The binder covers a two-part surface on outer membrane protein OmpA from Nitrosospira: strands and loops rich in aromatic side chains, and a helical face mixing polar and hydrophobic groups. Nothing here is measured; structures and binding effects alike are computed.

Target: MKMKWILGLVTAVIFSLGPIGAQAEESFPDATLKLRVNSFALAFGFSWGSGTLTYRGMDYPVDIQGFSFLDIGASRIDAVGRVYNLNNIDDFNGNYAGVDGGLTIAGGANAAALRNENGVNVVFVSTSRGLEFNLGFSSVIMKINPRETVAAAPAPAPAPAEVPVKVRFATDELFDFNKAVLKPGSSRYQLDEFAAKLKTFSYDSISIVGYTDRLGSDGYNNHLSRVRAEVVRNYLVTKGVDSDKIRIEGRGKADPITGNTCQGGERTEALIACLQPDRRVEVQVNGIRQTN

Starting design, a two-helix minibinder: MTQKEMNELTFKNSKKRLKRDLDEVKRKVKKFFKLLKEMNKDSGGEAMKKILKMEKYAKKQLKAQEKFDKDFLKQLKKDMDEQLEEMAQ

Co-folded model of the target and the binder:
Amino acid sequence: MKMKWILGLVTAVIFSLGPIGAQAEESFPDATLKLRVNSFALAFGFSWGSGTLTYRGMDYPVDIQGFSFLDIGASRIDAVGRVYNLNNIDDFNGNYAGVDGGLTIAGGANAAALRNENGVNVVFVSTSRGLEFNLGFSSVIMKINPRETVAAAPAPAPAPAEVPVKVRFATDELFDFNKAVLKPGSSRYQLDEFAAKLKTFSYDSISIVGYTDRLGSDGYNNHLSRVRAEVVRNYLVTKGVDSDKIRIEGRGKADPITGNTCQGGERTEALIACLQPDRRVEVQVNGIRQTN
Amino acid sequence: MTQKEMNELTFKNSKKRLKRDLDEVKRKVKKFFKLLKEMNKDSGGEAMKKILKMEKYAKKQLKAQEKFDKDFLKQLKKDMDEQLEEMAQ
Repeated sequence: MKMKWILGLVTAVIFSLGPIGAQAEESFPDATLKLRVNSFALAFGFSWGSGTLTYRGMDYPVDIQGFSFLDIGASRIDAVGRVYNLNNIDDFNGNYAGVDGGLTIAGGANAAALRNENGVNVVFVSTSRGLEFNLGFSSVIMKINPRETVAAAPAPAPAPAEVPVKVRFATDELFDFNKAVLKPGSSRYQLDEFAAKLKTFSYDSISIVGYTDRLGSDGYNNHLSRVRAEVVRNYLVTKGVDSDKIRIEGRGKADPITGNTCQGGERTEALIACLQPDRRVEVQVNGIRQTN
Repeated sequence: MTQKEMNELTFKNSKKRLKRDLDEVKRKVKKFFKLLKEMNKDSGGEAMKKILKMEKYAKKQLKAQEKFDKDFLKQLKKDMDEQLEEMAQ
């Protein structure tokens, strides 16, 4: 009872009041929420996705859509939230907005929090982008999909692990600066070897994902990385790889291998060299099996 | 497949994908604002003004994105044509 307004009101106050995190730990959520959210790389933030609300032993499929004036990049975000002040399942449906300042959870991390017009709070406790991800959304609609209400199911057993094969190709070796045409001649040797080796295996699918370093605009980098992935796909198809098994994606500057180790904003030779591992095309082969 | 054929396939697929993705975003944005307006039809006029400002901004940015996509494809085609000319020499 007494924790609901504290969670809604307190981010600026929490850091001045000491360990209010003990109060959050005493609060039992009314439901849990698991979401998978996609976003486009646009000049504004738009997200959509789905998930599952687990409430009183029932799983409810959830649709989510969100708008922000701020660009959040192209991404796929998995999030886990705790839901508070949900007394009737229908109160979950609504337009949610960010709570000013967010909420601090135990251990010093800031939690993103949303509230709808019915007073239902969603506090994100884990995301695949970390808890510093401020949702920044001006408006988020979450709705239960009424077609498929089922009892909470146990998590499916993990499929038997076949370790995926992942190979990274440095785009500097395959492409000229800001180009998406393959260099001629021996620069294609790594792709030829990969294709030849791949023919000795059976496999279920191939994912090809293009990346850039963090330099340049998000929109340009997303397009460039995607076309580079398409070019690699088409080259592998000329070498006998089955086109029906290949999916491609361009992720621009997402998932930097270098993390934060290459500091600075100016395009010096040292910075460009430091960021080289991020400039890549990753090819992942799923379900690989030896042939006799 | 020749390099010319690979370039034509890459361009065709890239053009088709950029248009499909932009159309899908436009559709999702339209649906979102329709739903948001329905949810707030009985609210005060300030809520509706805020919603309309958000929608106007999104539409403006989607038009800018369409221009950006066309310019990107134009440059891609130019780069592919230059590659083929260099190979012919």

Each variant is compared with the incumbent, the best design so far, and its changes carry forward only if it wins. Changed positions are the binder's; the residues they touch are the target's.

## Variant 1

V29 rests on F44 and F46, L76 touches V227, and E82 grazes K179. What do V29I, L76F and E82R do?

Predicted binding is weaker. I29 keeps its partners and F76 adds A180, but R82 puts positive charge beside K179, and that repulsion may contribute.

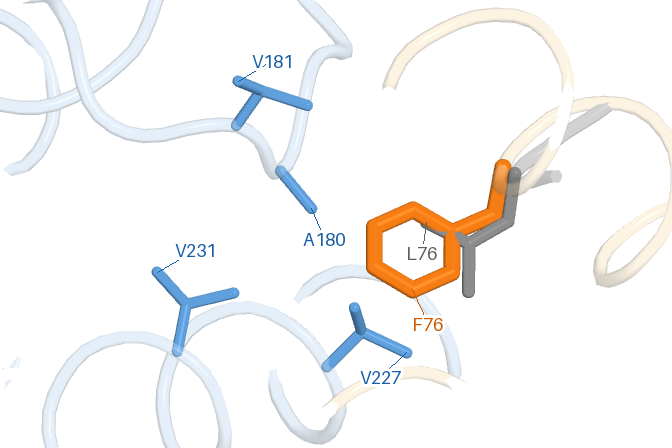
L76F near target A180, V227 and V231, with the old side chain gray, the new orange and the target blue. In every panel, a dashed line is a polar contact in that particular model; the text follows the consensus of the predictions, so the two can differ.

## Variant 2

Q3 hydrogen-bonds to R188. How does Q3E compare?

Predicted binding is about the same. E3 forms a salt bridge with R188, perhaps worth little more than the hydrogen bond once the cost of shedding water is paid.

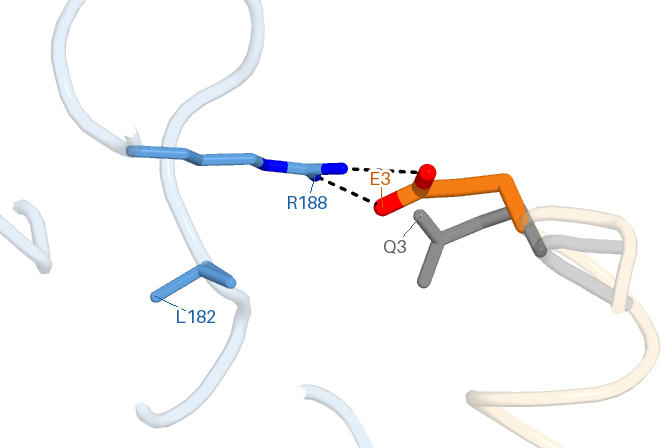
Q3E near target L182 and R188.

## Variant 3

L62 contacts F44, the binder's Q65 touches L42, and F68 lies against G219, Y220 and H223. What follows from L62I, Q65Y and F68T?

The predicted effect is strongly negative. I62 retains F44 and Y65 adds H223, but T68 only skims its patch. Losing the broad phenyl ring is a plausible cause.

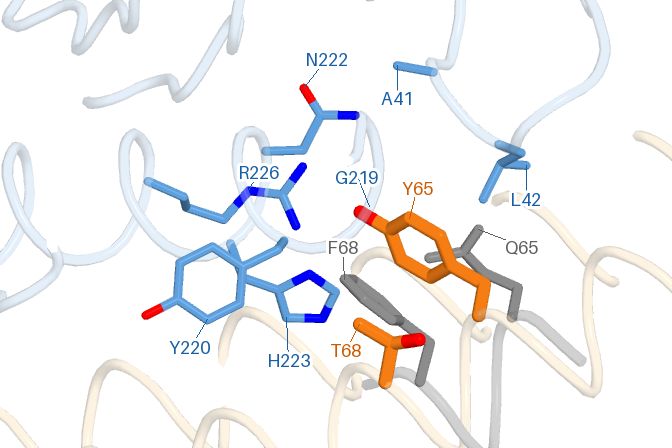
Q65Y and F68T near target L42, G219, Y220 and H223.

## Variant 4

L9 touches N234, V25 meets F40, and Q61 contacts A43 and F44. How do L9N, V25R and Q61Y fare?

The variant is predicted to bind far worse, with no reliable placement on the target. Arginine may fit poorly in valine's small hydrophobic site, but no change is isolated.

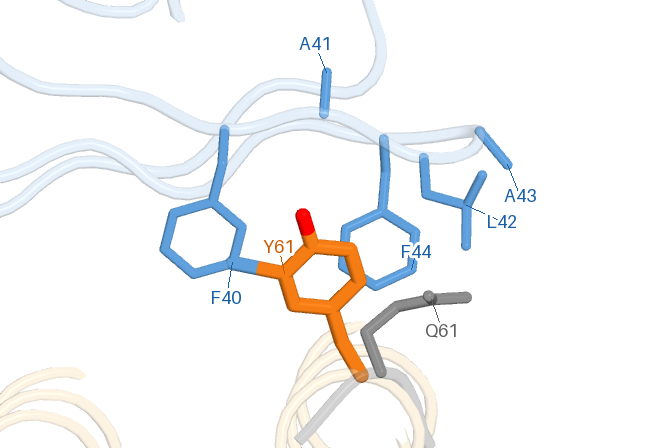
Q61Y near target L42, A43 and F44.

## Variant 5

D69, on the second helix, hydrogen-bonds to H223. What does D69K do?

It is predicted to impair binding. K69 finds no lasting partner, and binder D79 loses its salt bridge to target K179. Histidine probably pairs better with a short hydrogen-bond acceptor than with lysine.

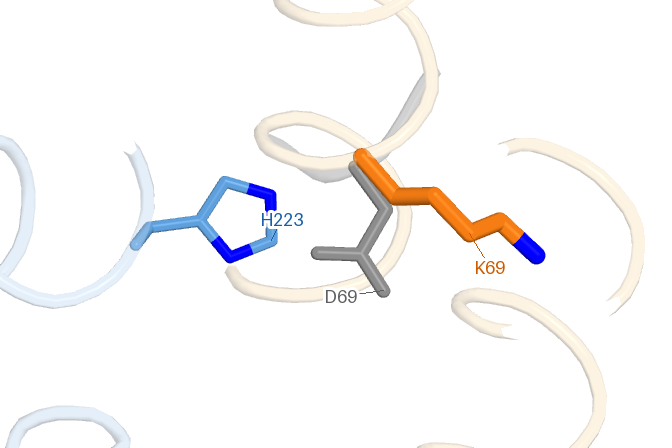
D69K near target H223.

## Variant 6

M6 touches N234, Y235 and T238, L9 meets N234, and F32 nestles among F46, F67, I141 and their neighbors. What comes of M6S, L9S and F32K?

Predicted binding is much weaker, and the binder's position becomes uncertain. The serines remove nonpolar bulk while lysine brings charge to a largely hydrophobic site; either could be responsible.

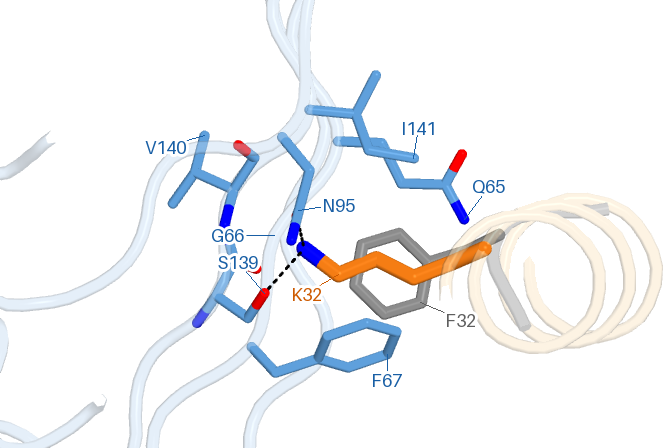
F32K near target F67, S139 and I141.

## Variant 7

D21 forms a salt bridge with R226, K28 lies on F46 and W48, and F33 meets F67. What about D21L, K28R and F33M?

The predicted effect is negative. R28 keeps its aromatic partners, but L21 trades the salt bridge for glancing contact with F40 and W48, and M33 lets go of F67. These losses may outweigh the small gains elsewhere.

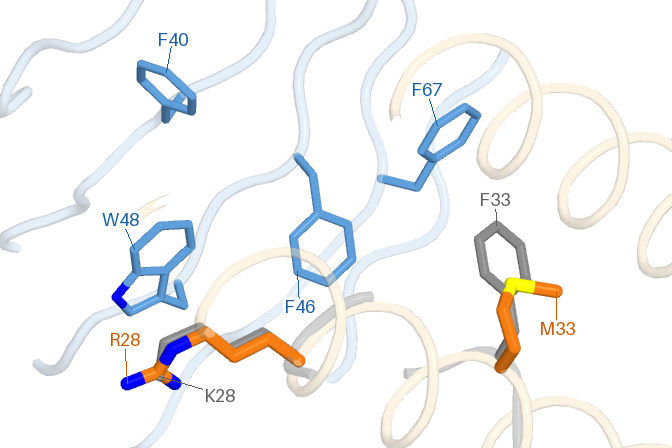
K28R and F33M near target F46, W48 and F67.

## Variant 8

K28 contacts F46 and W48, F33 touches F67, and F68 covers G219, Y220 and H223. How do K28Y, F33Y and F68A perform?

They are predicted to impair binding severely, leaving no dependable bound arrangement. As in variant 3, F68 loses its ring, which suggests that it matters, though other changes accompany both losses.

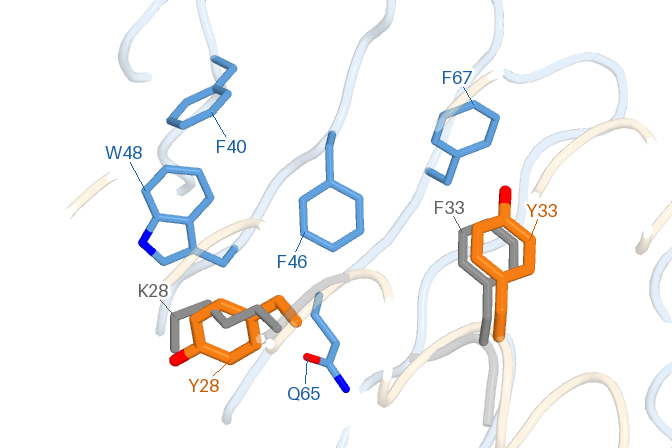
K28Y and F33Y near target F46, W48 and F67.

## Variant 9

R17 forms a salt bridge with E230 while pressing against the similarly charged R226. What is the effect of R17H?

Predicted binding is stronger, and this variant becomes the incumbent. H17 gives up the salt bridge but stays against R226 and hydrogen-bonds to it. Mostly neutral histidine probably helps by relieving repulsion.

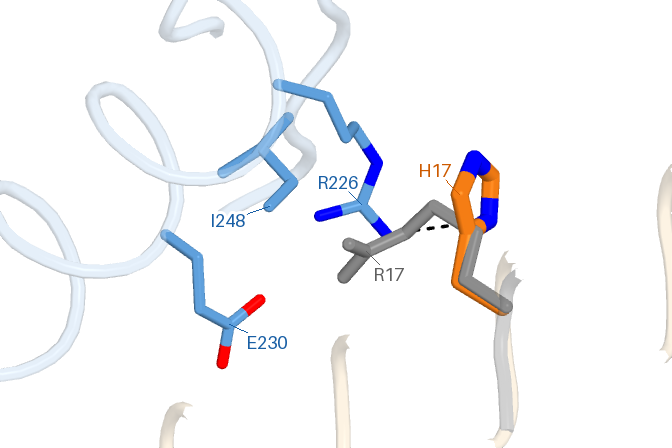
R17H near target R226 and E230.

## Variant 10

Q83 touches V181 and hydrogen-bonds to the backbone of L182. Where does Q83F lead?

The design is predicted to bind worse. F83 contacts V181 and P184, but cannot make the hydrogen bond, which the added packing apparently fails to replace.

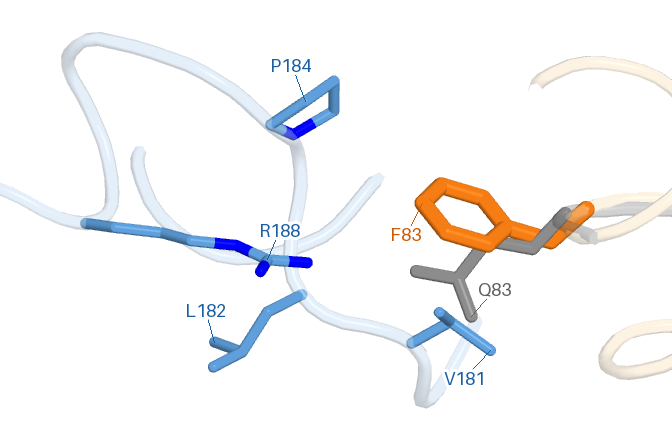
Q83F near target V181, L182 and P184.

## Variant 11

K28 rests on F46 and W48, Q61 on A43 and F44, and Q83 on V181 while bonding to L182. What do K28R, Q61K and Q83V yield?

Predicted binding is weaker. R28 preserves its contacts, K61 holds only F44, and V83 only V181. The missing backbone hydrogen bond is again a suspect.

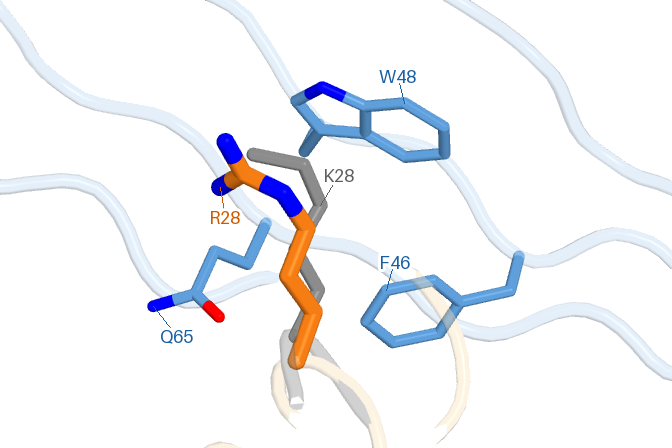
K28R near target F46 and W48.

## Variant 12

L35 touches I141, M54 meets F67 and F69, and Q83 engages V181 and L182. What happens with L35W, M54I and Q83R?

The predicted effect is roughly neutral. W35 stays on I141, while R83 keeps glutamine's contacts and adds a salt bridge to D176. However, I54 loses F69, and binder F32 and M39 shed contacts, so gains and losses may cancel.

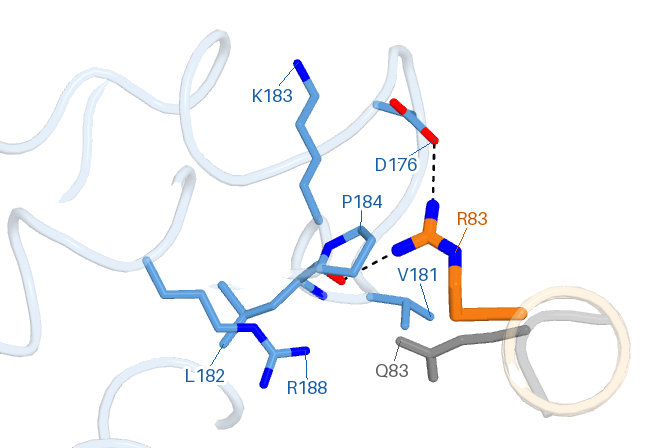
Q83R near target D176, V181 and L182.

## Variant 13

T10 touches E230 and V231 and hydrogen-bonds to N234; M39 contacts G94, N95 and I141; Q83 meets V181 and L182. How do T10Y, M39T and Q83H compare?

Predicted binding is far weaker, with no trustworthy docking. Tyrosine may crowd threonine's site, although either other change could also disrupt the interface.

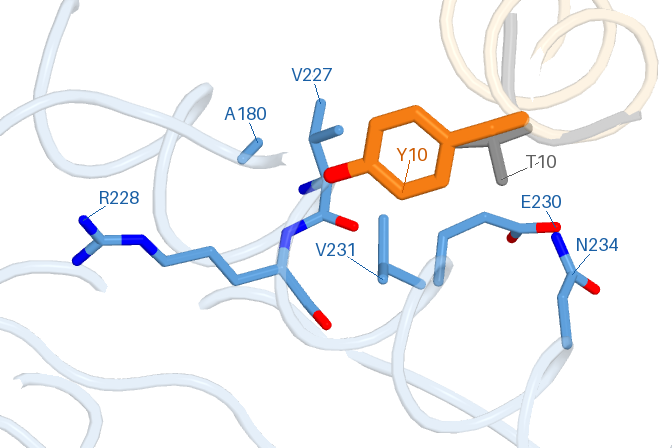
T10Y, laid onto the incumbent's pose, near target E230, V231 and N234.

## Variant 14

T10 sits against E230, V231 and N234, H17 bonds to R226, and K53 has no regular partner. What results from T10R, H17E and K53F?

The predicted effect is sharply negative. The binder shifts: R10 only brushes E230, E17 moves to H223, and F53 reaches F69. Binder M1, Q3 and M6 lose contacts, suggesting that bulky arginine dislodges the start of the first helix.

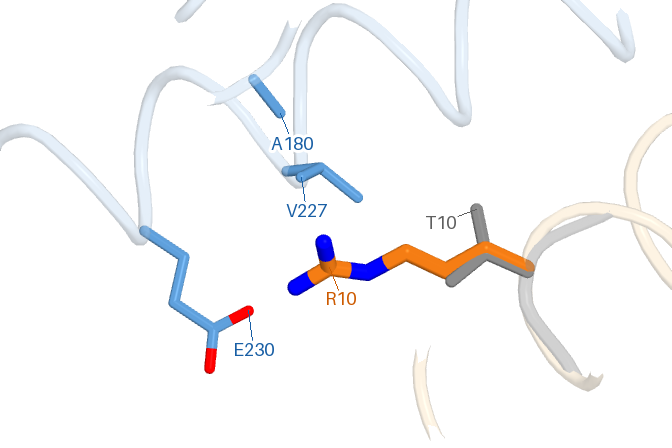
T10R near target V227 and E230, with the old binder laid onto the new pose.

## Variant 15

T10 hydrogen-bonds to N234, A58 touches F44, and D79 meets K179. What do T10N, A58M and D79F bring?

The variant is predicted to bind much worse, and its placement is unresolved. Even modest-sized asparagine may not substitute for threonine, but methionine could also crowd F44, and phenylalanine removes a negative charge near K179.

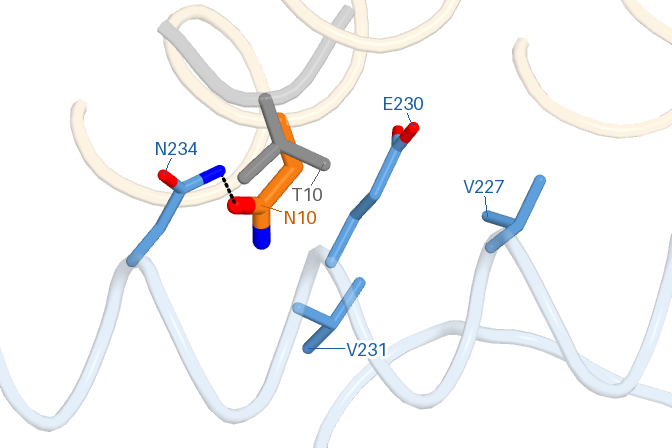
T10N near target E230, V231 and N234.

## Variant 16

L18 touches H223, D21 now lacks a steady partner, and K28 lies on F46 and W48. How do L18F, D21E and K28H fare?

They are predicted to improve binding, and the variant becomes the incumbent. F18 spans H223, R226 and V227, E21 grazes F40, and H28 keeps both aromatic partners. The backbone of binder F32 also gains a hydrogen bond to target Q65. Broader packing by F18 is a plausible reason, though the changes are not separated.

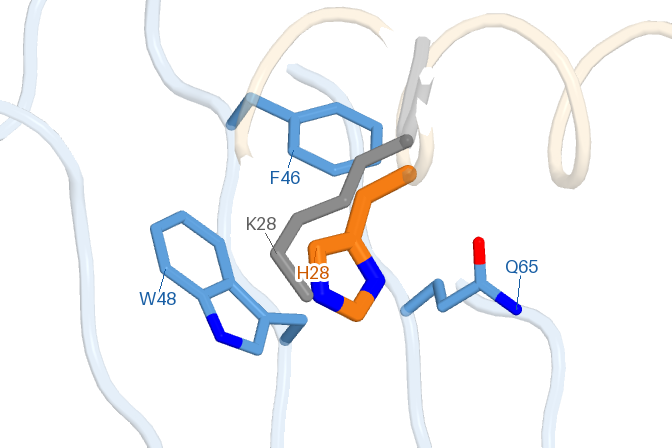
K28H near target F46, W48 and Q65.

## The resulting design

The best design carries R17H, L18F, D21E and K28H. It is predicted to bind far better than the start, with a confidently modelled interface.

Final design: MTQKEMNELTFKNSKKHFKRELDEVKRHVKKFFKLLKEMNKDSGGEAMKKILKMEKYAKKQLKAQEKFDKDFLKQLKKDMDEQLEEMAQ

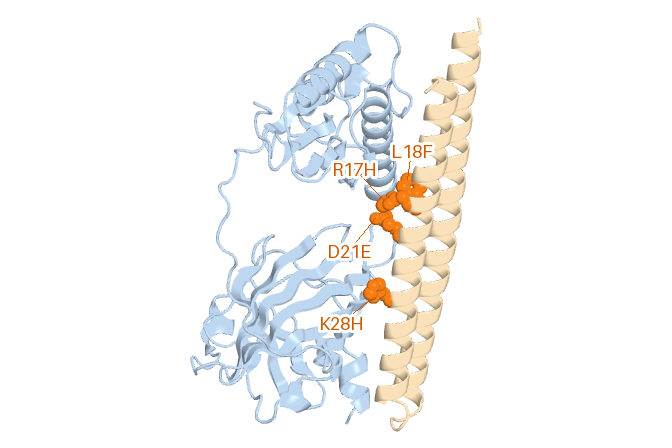
The final complex, with the target pale blue, the binder pale orange and the changed side chains as orange spheres.

Against the target's strands and loops, the predictions favor keeping the binder's hydrophobic V25, V29, F32, F33, M39 and M54. On the helical face, they favor broad rings at binder positions 18 and 68, alongside F72, and a compact threonine at 10. These preferences are inferred from contacts and combined changes.

Single changes give firmer guidance. The predictions favor histidine over arginine at binder position 17, facing target R226; aspartate over lysine at 69, facing H223; and a hydrogen-bonding side chain at 83, facing the L182 backbone. They argue against placing positive charge beside the target's basic residues, putting charges into its hydrophobic patches, or trading an established hydrogen bond for bulk alone.